# Fitting an antibody to a charged and hydrophobic protein surface

Where charged and hydrophobic side chains lie close together, a binder must cover the nonpolar surface without stripping water from charges that it leaves unpaired. A largely helical site on a bacterial ABM domain-containing protein poses this problem for an antibody Fv. All structures and binding effects described here are computed predictions rather than measurements.

Target sequence: MVAGNIKVRPDKREEFIALSQTFIEPSRSEPGCISYSFYEDETEANTFLFFEVWRNRLALDEHFQTPYFHEFVEKSPDLLAKPAEITIYKIAETQTL

Starting antibody: VH: EVQLQQPGPVLVKPGASVRMSCKASGYTFTDYDMNWVKQSHGKSLEWIGIIDPEDGSTKYNQKFKGKATLTVDTSSSTAYMELNSLTSEDSAVYYCTRMYDDTDPDNVESYWGQGTSVTVSS VL: DVVLTQTPLSLPVNIGDQASISCKSTKSINEFIQSNFYDWYLQKPGQSPQLLIYLISNRYSGVPDRFSGSGSGTDFTLKISRVEAEDLGVYYCFQHLGVYTFGSGTKLEIK

In silico complex, binder last:
């Protein structure tokens, strides 16, 4: 499971959303992708979360090598207020309520 | 005791292929990925690729895609790397290594084979 | 794509000196992601590489506390507070997010 916490420069919000939307469906279509979601925090302006679930670490590394991820990485630094905060969680157990 | 055993030096002719082994012992072979690393004489280390022994899935450094082929034989706990179309630039020491899982920082273990020296004579 | 540049390439020292080795990444993914997936390896003469520091600053089992790692962003440092003869060899930084890459290497040697 991956959580990508992102703070965007106020004047770049719409450009960041547009860029991010172009990578959602390609990411969801990767064989190793279980889920891929993009959220904005309603209580803190220009704050976003990528919430991702991957089959294994090799699947995640494959995602980081895609052309559209490289494009996102190249374009996004000019849009961000600070570097992205990426956390990788190793899932021990899953229980759906 | 975990060990990764690799064969001794090999001499091969240009244009040939070579397949080298990495025999694992002291752990459950299918529980851990196997990495391969190249070291040319007097040069830095280069990561070649990784194989998951459980399902045979692989990932390669783009430089080695088409050059190297990683496989496993789970019945013998052995990983293999084949290099094709050998040239003098393929002359190097080749290591197998079980690197730690960077998503499990409470369980960091690192093991390296002693390396196989490949010499491609022209 | 990803390049890890180490400085210096050769570091002559006396026993008992402090040593410092720098590793810098040039890949844009490391500017975007504040990743901690950086390690240090030591390769002693005639030996396989051995893990020294993992995840920027954690000492591997059996590594003396005179070794320390630090850094953030694209800049990482390995320090040896008092060099001993057994510390001689080539030091490599290693990045393992997305593309796995070794640094250029730094040879620690006696003056």
């Amino acid at each position: 499971m991956v959580a990508g916490n992102i703070k965007v420069r106020p004047d770049k919000r719409e450009e960041f959303i547009a860029l991010s939307q172009t990578f959602i469906e390609p990411s969801r279509s990767e064989p190793g992708c279980i889920s891929y979601s993009f959220y904005e925090d309603e209580t803190e302006a220009n704050t976003f979360l990528f919430f991702e679930v991957w089959r294994n670490r090799l699947a995640l590394d494959e995602h980081f090598q895609t052309p559209y991820f490289h494009e996102f990485v190249e374009k996004s630094p000019d849009l961000l207020a600070k570097p992205a905060e990426i956390t990788i969680y190793k899932i021990a157990e899953t229980q759906t309520l | 005791e975990v060990q990764l055993q690799q064969p001794g030096p090999v001499l091969v002719k240009p244009g040939a292929s070579v397949r080298m082994s990495c025999k694992a012992s002291g752990y459950t072979f299918t529980d851990y990925d196997m990495n391969w690393v190249k070291q040319s004489h007097g040069k830095s280390l280069e990561w070649i690729g990784i194989i998951d022994p459980e399902d045979g899935s692989t990932k390669y450094n783009q430089k080695f895609k088409g050059k190297a082929t990683l496989t496993v034989d789970t019945s013998s706990s052995t990983a293999y790397m084949e290099l094709n179309s050998l040239t003098s630039e393929d002359s190097a020491v080749y290591y197998c290594t079980r690197m730690y899982d960077d998503t499990d920082p409470d369980n960091v273990e690192s093991y390296w084979g002693q390396g196989t020296s490949v010499t491609v004579s022209s | 794509d990803v390049v890890l540049t180490q400085t210096p390439l050769s570091l002559p020292v006396n026993i008992g000196d402090q040593a410092s080795i720098s590793c810098k990444s040039t890949k844009s993914i490391n500017e975007f992601i504040q990743s901690n997936f950086y390690d240090w390896y030591l390769q002693k003469p005639g030996q396989s590489p051995q893990l020294l520091i993992y995840l920027i600053s954690n000492r591997y089992s059996g590594v003396p506390d005179r070794f320390s790692g630090s850094g953030s962003g694209t800049d990482f440092t390995l320090k040896i507070s008092r060099v001993e003869a057994e510390d001689l060899g080539v030091y490599y930084c290693f990045q393992h997010l997305g593309v796995y890459t070794f640094g250029s290497g730094t040879k620690l040697e006696i003056k």

Numbering runs sequentially along each chain rather than following an antibody scheme. At the start, heavy-chain aspartates pair with target Arg57 and Lys90, while light-chain loops cover target Phe64, Phe69 and Val73. Each trial modifies the parent sequence, meaning the best design so far, and is compared with it.

## The heavy-chain CDR-H2 edge

Trial 1 makes heavy-chain S57T, and the predicted strength of binding stays about the same. The serine only grazes target Leu58, and threonine brushes both Asn56 and Leu58. Its extra methyl group seems to find little to do, and the parent sequence keeps serine.

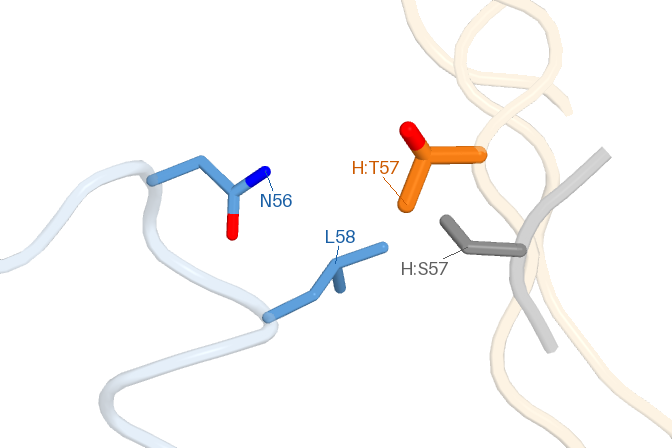
Heavy-chain S57T, with the old side chain gray, the new one orange, and target Asn56 and Leu58 blue. Dashes in these pictures mark polar contacts in a single prediction; the text follows the consensus of the predictions, so the two can differ.

In trial 2, adding heavy-chain I50R+D104E should make binding weaker. Heavy-chain Ile50 rests against target Leu58, while heavy-chain Asp104 in CDR-H3 just reaches target Lys90. The variant cannot be placed reliably, so its contacts are unknown. Arginine may suit a hydrophobic contact near target Arg57 poorly, but neither substitution is tested alone.

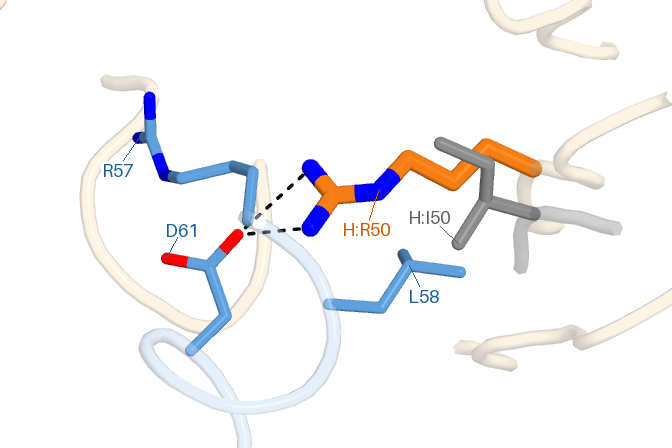
Heavy-chain I50R beside target Arg57, Leu58 and Asp61.

## The hydrophobic patch and nearby target Arg57

Trial 3 makes light-chain F32V+L97T, and binding is predicted to be impaired. In the parent sequence, light-chain Phe32 of CDR-L1 nestles among target Phe72, Val73, Ser76, Leu80 and Ala84, and light-chain Leu97 of CDR-L3 covers target Phe64. No dependable complex emerges for the variant, though both replacements offer less nonpolar surface, a plausible cost here.

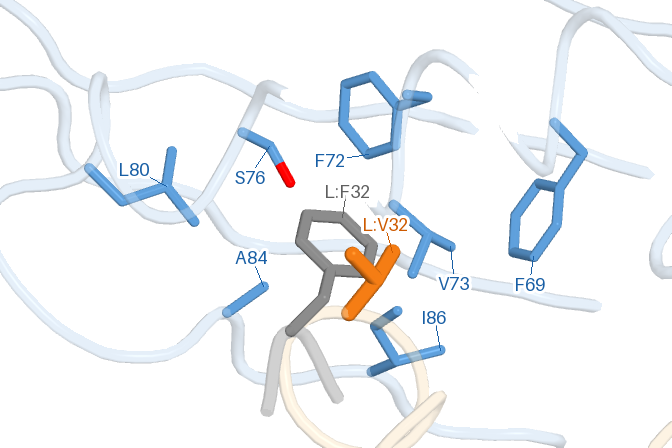
Light-chain F32V with target residues including Phe72, Val73, Leu80 and Ala84.

Trial 4, light-chain F32L+L97D, gives a modelled interface that is likely worse than that of the parent sequence. The same two hydrophobic contacts are at stake, and the new arrangement is again uncertain. Burying aspartate against target Phe64 could be costly, but this pair alone cannot assign blame.

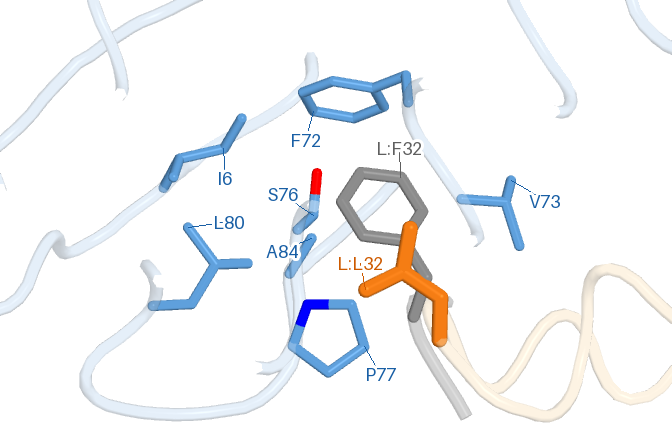
Light-chain F32L with target residues including Phe72, Val73, Pro77 and Leu80.

In trial 5, predicted affinity for heavy-chain D102E goes down. The original CDR-H3 aspartate forms a salt bridge with target Arg57, while the variant has no trustworthy placement. Glutamate keeps the charge and adds a methylene group, suggesting that geometry matters here.

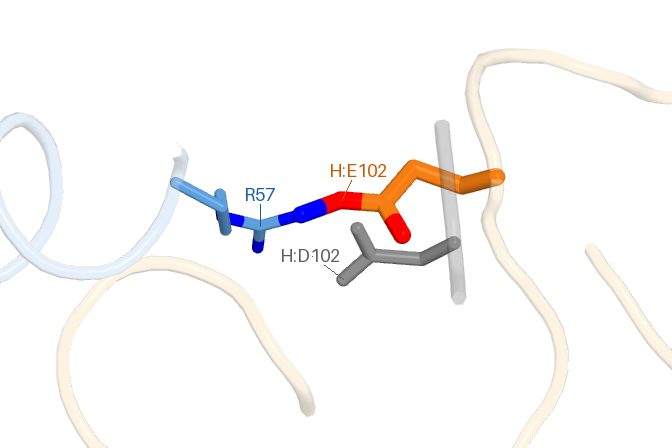
Heavy-chain D102E beside target Arg57.

Trial 6 makes light-chain F32L alone, and computed affinity increases greatly. Leucine retains the contact with target Val73 but gives up phenylalanine's wider packing and its backbone hydrogen bond to target Ala84. Elsewhere, heavy-chain Asp52 meets target Leu58, and heavy-chain Ser57 hydrogen-bonds to target Asn56. The smaller side chain may let the whole antibody settle differently.

This variant becomes the parent sequence. It also points to light-chain L97D as the damaging substitution in trial 4.

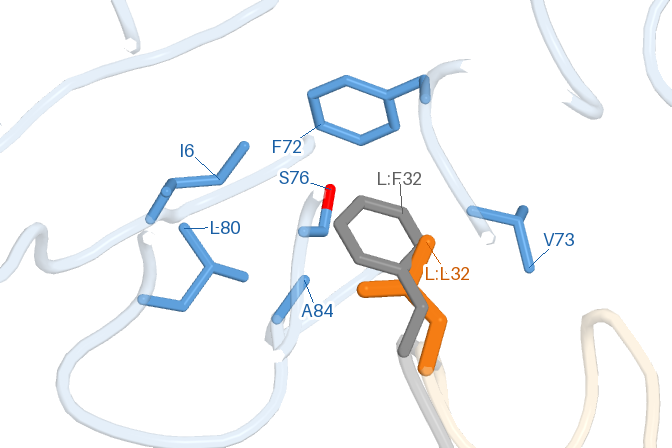
Light-chain F32L with target residues including Ile6, Phe72, Val73 and Ala84.

## CDR-H3 at target Arg57 and Asp61

For trial 7, heavy-chain D102Y + light-chain G98A, the predicted strength of binding grows. Tyrosine gives up the aspartate's salt bridge but lies against target Arg57, Asp61 and Ile88, and hydrogen-bonds to Asp61. Target Arg57 finds other partners, forming a salt bridge with heavy-chain Asp33 and a hydrogen bond with the backbone of heavy-chain Tyr100. Light-chain Ala98 preserves glycine's backbone hydrogen bond to target Asp61.

The pair apparently adds packing while keeping the arginine's charge satisfied. Both substitutions are carried forward.

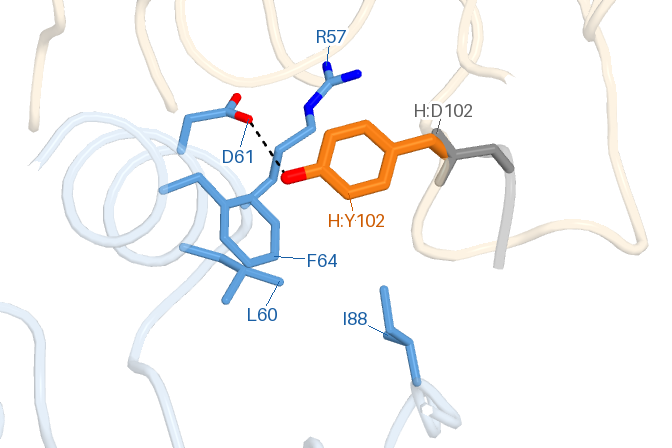
Heavy-chain D102Y among target Arg57, Leu60, Asp61, Phe64 and Ile88.

In trial 8, adding heavy-chain Y102F should weaken binding. The ring still touches target Arg57 and Ile88, but its packing and hydrogen bond with target Asp61 disappear, as does the salt bridge from heavy-chain Asp33. Since only a hydroxyl is removed, that group probably helps position the ring and its neighbours.

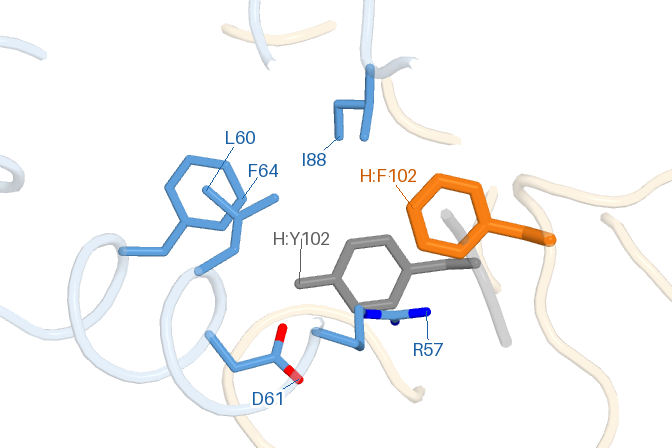
Heavy-chain Y102F among target Arg57, Leu60, Asp61, Phe64 and Ile88.

Trial 9 combines heavy-chain Y102F + light-chain N30L, and modelled binding is impaired. Light-chain Asn30 has no stable target contact, whereas leucine reaches target Phe64 and Phe69. Phenylalanine again lacks the bond to target Asp61, and the added packing evidently fails to compensate. The parent sequence stands.

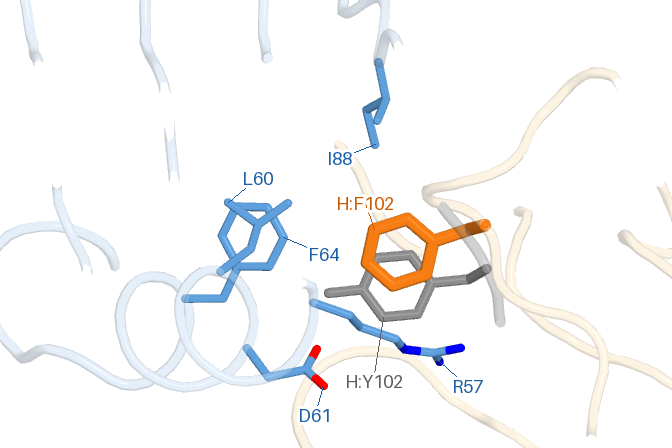
Heavy-chain Y102F in the paired variant, with target residues including Arg57, Asp61 and Ile88.

## The light-chain loops around target Phe64

Trial 10, light-chain I29Y+N30L+N36K+F37Y, gives a predicted interface that is likely better than that of the parent sequence. None of these CDR-L1 positions holds a steady target contact in that parent. Now light-chain Tyr29 hydrogen-bonds to the backbone of target Phe64 and leans on target His70, while light-chain Leu30 meets target Phe64. The other two remain out of contact.

Light-chain Leu32 loses target Phe72 and Val73, so the loop seems to shift its grip toward target Phe64. All four substitutions enter the parent sequence, with their separate contributions unresolved.

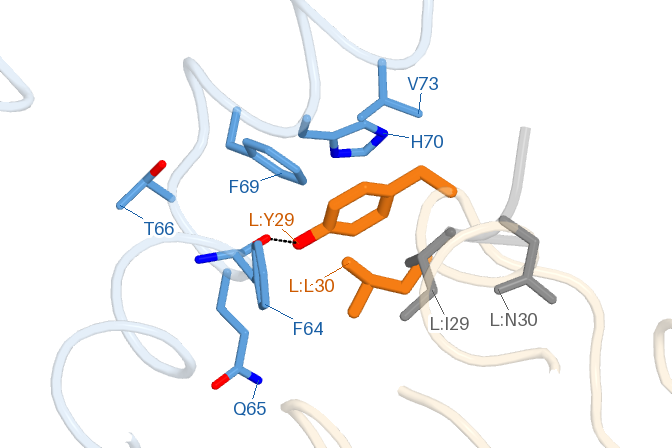
Light-chain I29Y+N30L with target residues including Phe64, Phe69, His70 and Val73.

In trial 11, predicted affinity for light-chain I33L+L97E falls sharply. Light-chain residue 33 keeps target Phe69 but trades Phe64 for Ile86, and the glutamate loses leucine's contact with target Phe64. The hydrogen bond from light-chain Tyr29 also goes. Three links to one target residue thus vanish together, plausibly in part because a carboxylate prefers water to an aromatic face.

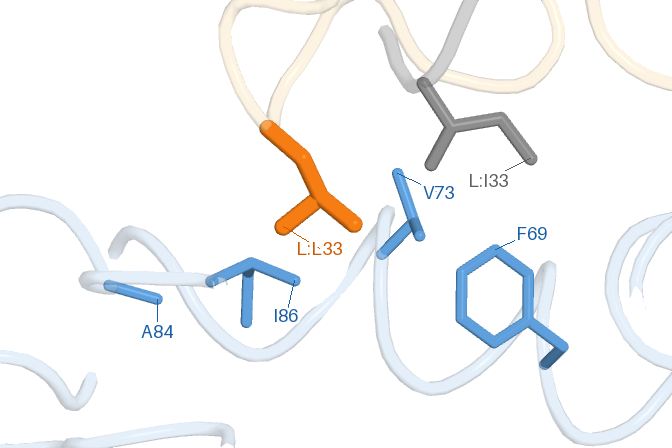
Light-chain I33L near target Phe69, Val73, Ala84 and Ile86, with the old binder laid onto the new pose.

Trial 12 makes light-chain A98L, and expected affinity decreases greatly. Alanine touches target Phe64 and bonds through its backbone to target Asp61. Leucine touches both but loses that hydrogen bond, and the salt bridges from heavy-chain Asp33 and Lys59 to target Arg57 and Glu62 break. The extra bulk probably pushes these polar partners out of alignment.

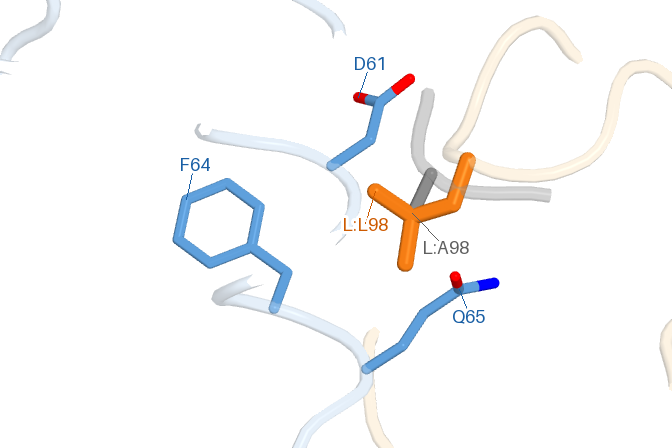
Light-chain A98L beside target Asp61, Phe64 and Gln65.

## The polar stretch from target Asn56 to Asp61

For trial 13, heavy-chain Y102D, the computed strength of binding shrinks. Aspartate restores its salt bridge to target Arg57, but the bridge from heavy-chain Asp33 and tyrosine's bond to target Asp61 are lost. This single reversal supports a contribution from tyrosine itself: an opposite charge is not always an arginine's best neighbour.

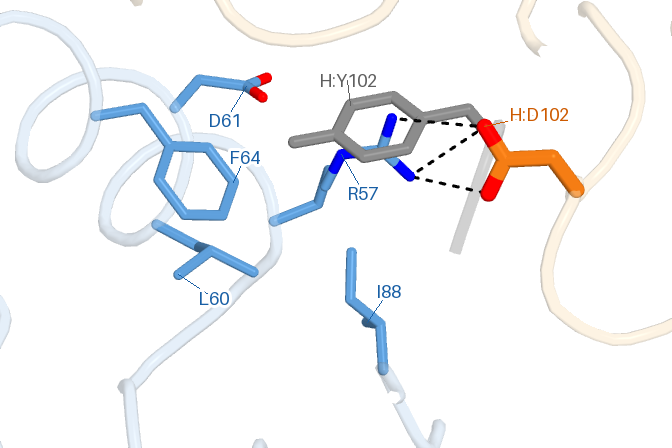
Heavy-chain Y102D among target Arg57, Leu60, Asp61, Phe64 and Ile88.

In trial 14, adding heavy-chain D52H + light-chain A98H should make binding much weaker. The original residues hydrogen-bond to target Asn56 and Asp61, respectively, and the variant yields no reliable structure of the complex. Crowding at light-chain position 98 would fit trial 12, although losing the aspartate may also matter. The parent sequence remains that of trial 10.

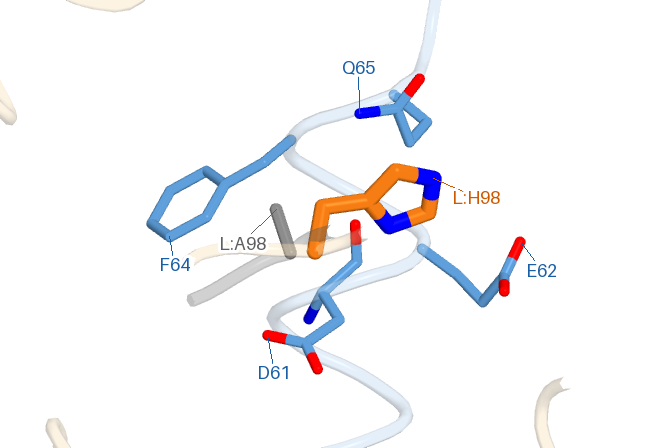
Light-chain A98H beside target Asp61, Glu62, Phe64 and Gln65.

## Loop positions in and around the contact surface

Trial 15 makes heavy-chain P105I + light-chain Y38R, and predicted binding is improved. Neither position holds a lasting target contact before or after, so direct contacts do not explain the result. Elsewhere, heavy-chain Asp101 gains a salt bridge to target Arg57 and heavy-chain Tyr102 reaches target Leu60 and Ile88, while some light-chain packing is lost. A change in loop shape is one possible cause. Both substitutions are kept.

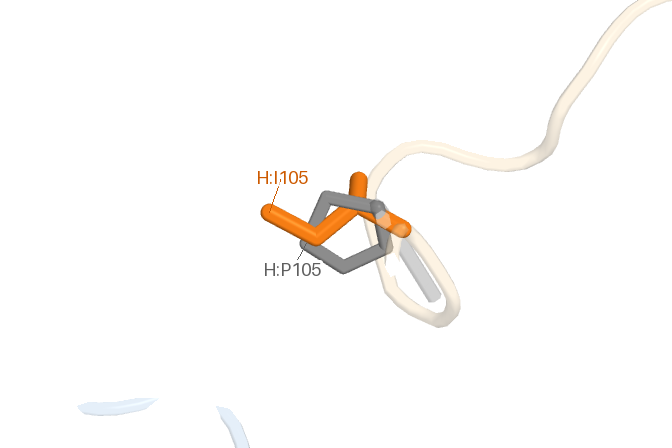
Heavy-chain P105I, with no target residue close enough to be drawn.

Trial 16, light-chain Y37W+L97K, gives a modelled interface that is likely far worse than that of the parent sequence. Tryptophan loses tyrosine's glancing contact with target Ile88, and heavy-chain Asp101 loses its bridge to target Arg57. Lysine still lies against target Phe64, but may pay for bringing a charge near that hydrophobic surface. The two effects cannot be separated, and neither substitution is kept.

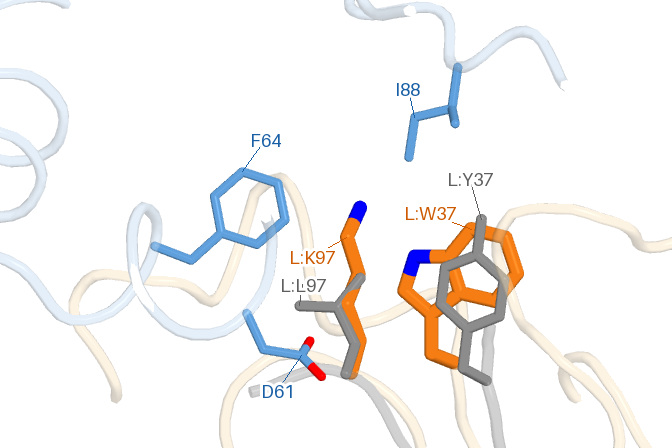
Light-chain Y37W+L97K with target Asp61, Phe64 and Ile88.

## The whole interface

The best design comes from trial 15 and is predicted to bind far better than the starting antibody, with a confidently modelled interface. It carries heavy-chain D102Y+P105I and light-chain I29Y+N30L+F32L+N36K+F37Y+Y38R+G98A.

Final antibody: VH: EVQLQQPGPVLVKPGASVRMSCKASGYTFTDYDMNWVKQSHGKSLEWIGIIDPEDGSTKYNQKFKGKATLTVDTSSSTAYMELNSLTSEDSAVYYCTRMYDYTDIDNVESYWGQGTSVTVSS VL: DVVLTQTPLSLPVNIGDQASISCKSTKSYLELIQSKYRDWYLQKPGQSPQLLIYLISNRYSGVPDRFSGSGSGTDFTLKISRVEAEDLGVYYCFQHLAVYTFGSGTKLEIK

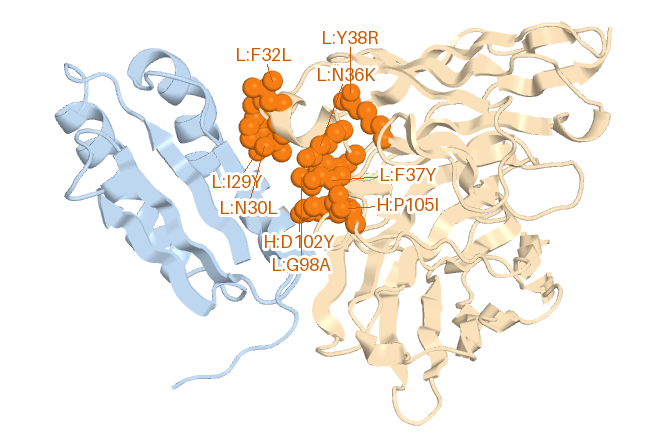
The final complex, with the target pale blue, the binder pale orange, and side chains that differ from the start as orange spheres.

Around target Arg57 and Asp61, the predictions favor packing combined with well-placed polar groups. Heavy-chain position 102 does best with tyrosine, which offers both a ring and a hydroxyl, while heavy-chain Asp33 and Asp101 balance the arginine's charge. Heavy-chain Lys59 and Asp104 add salt bridges to target Glu62 and Lys90.

Around target Phe64, the favored designs provide hydrophobic cover from light-chain Leu30, Ile33 and Leu97, with light-chain Tyr29 bonding to the target backbone. Leucine is preferred to phenylalanine at light-chain position 32, and light-chain position 98 appears to need a small residue that preserves its backbone bond to target Asp61. The predictions argue against charge at light-chain position 97, although it is only tested alongside other substitutions, against bulk at light-chain position 98, and against trading heavy-chain Tyr102 for phenylalanine or an acidic residue.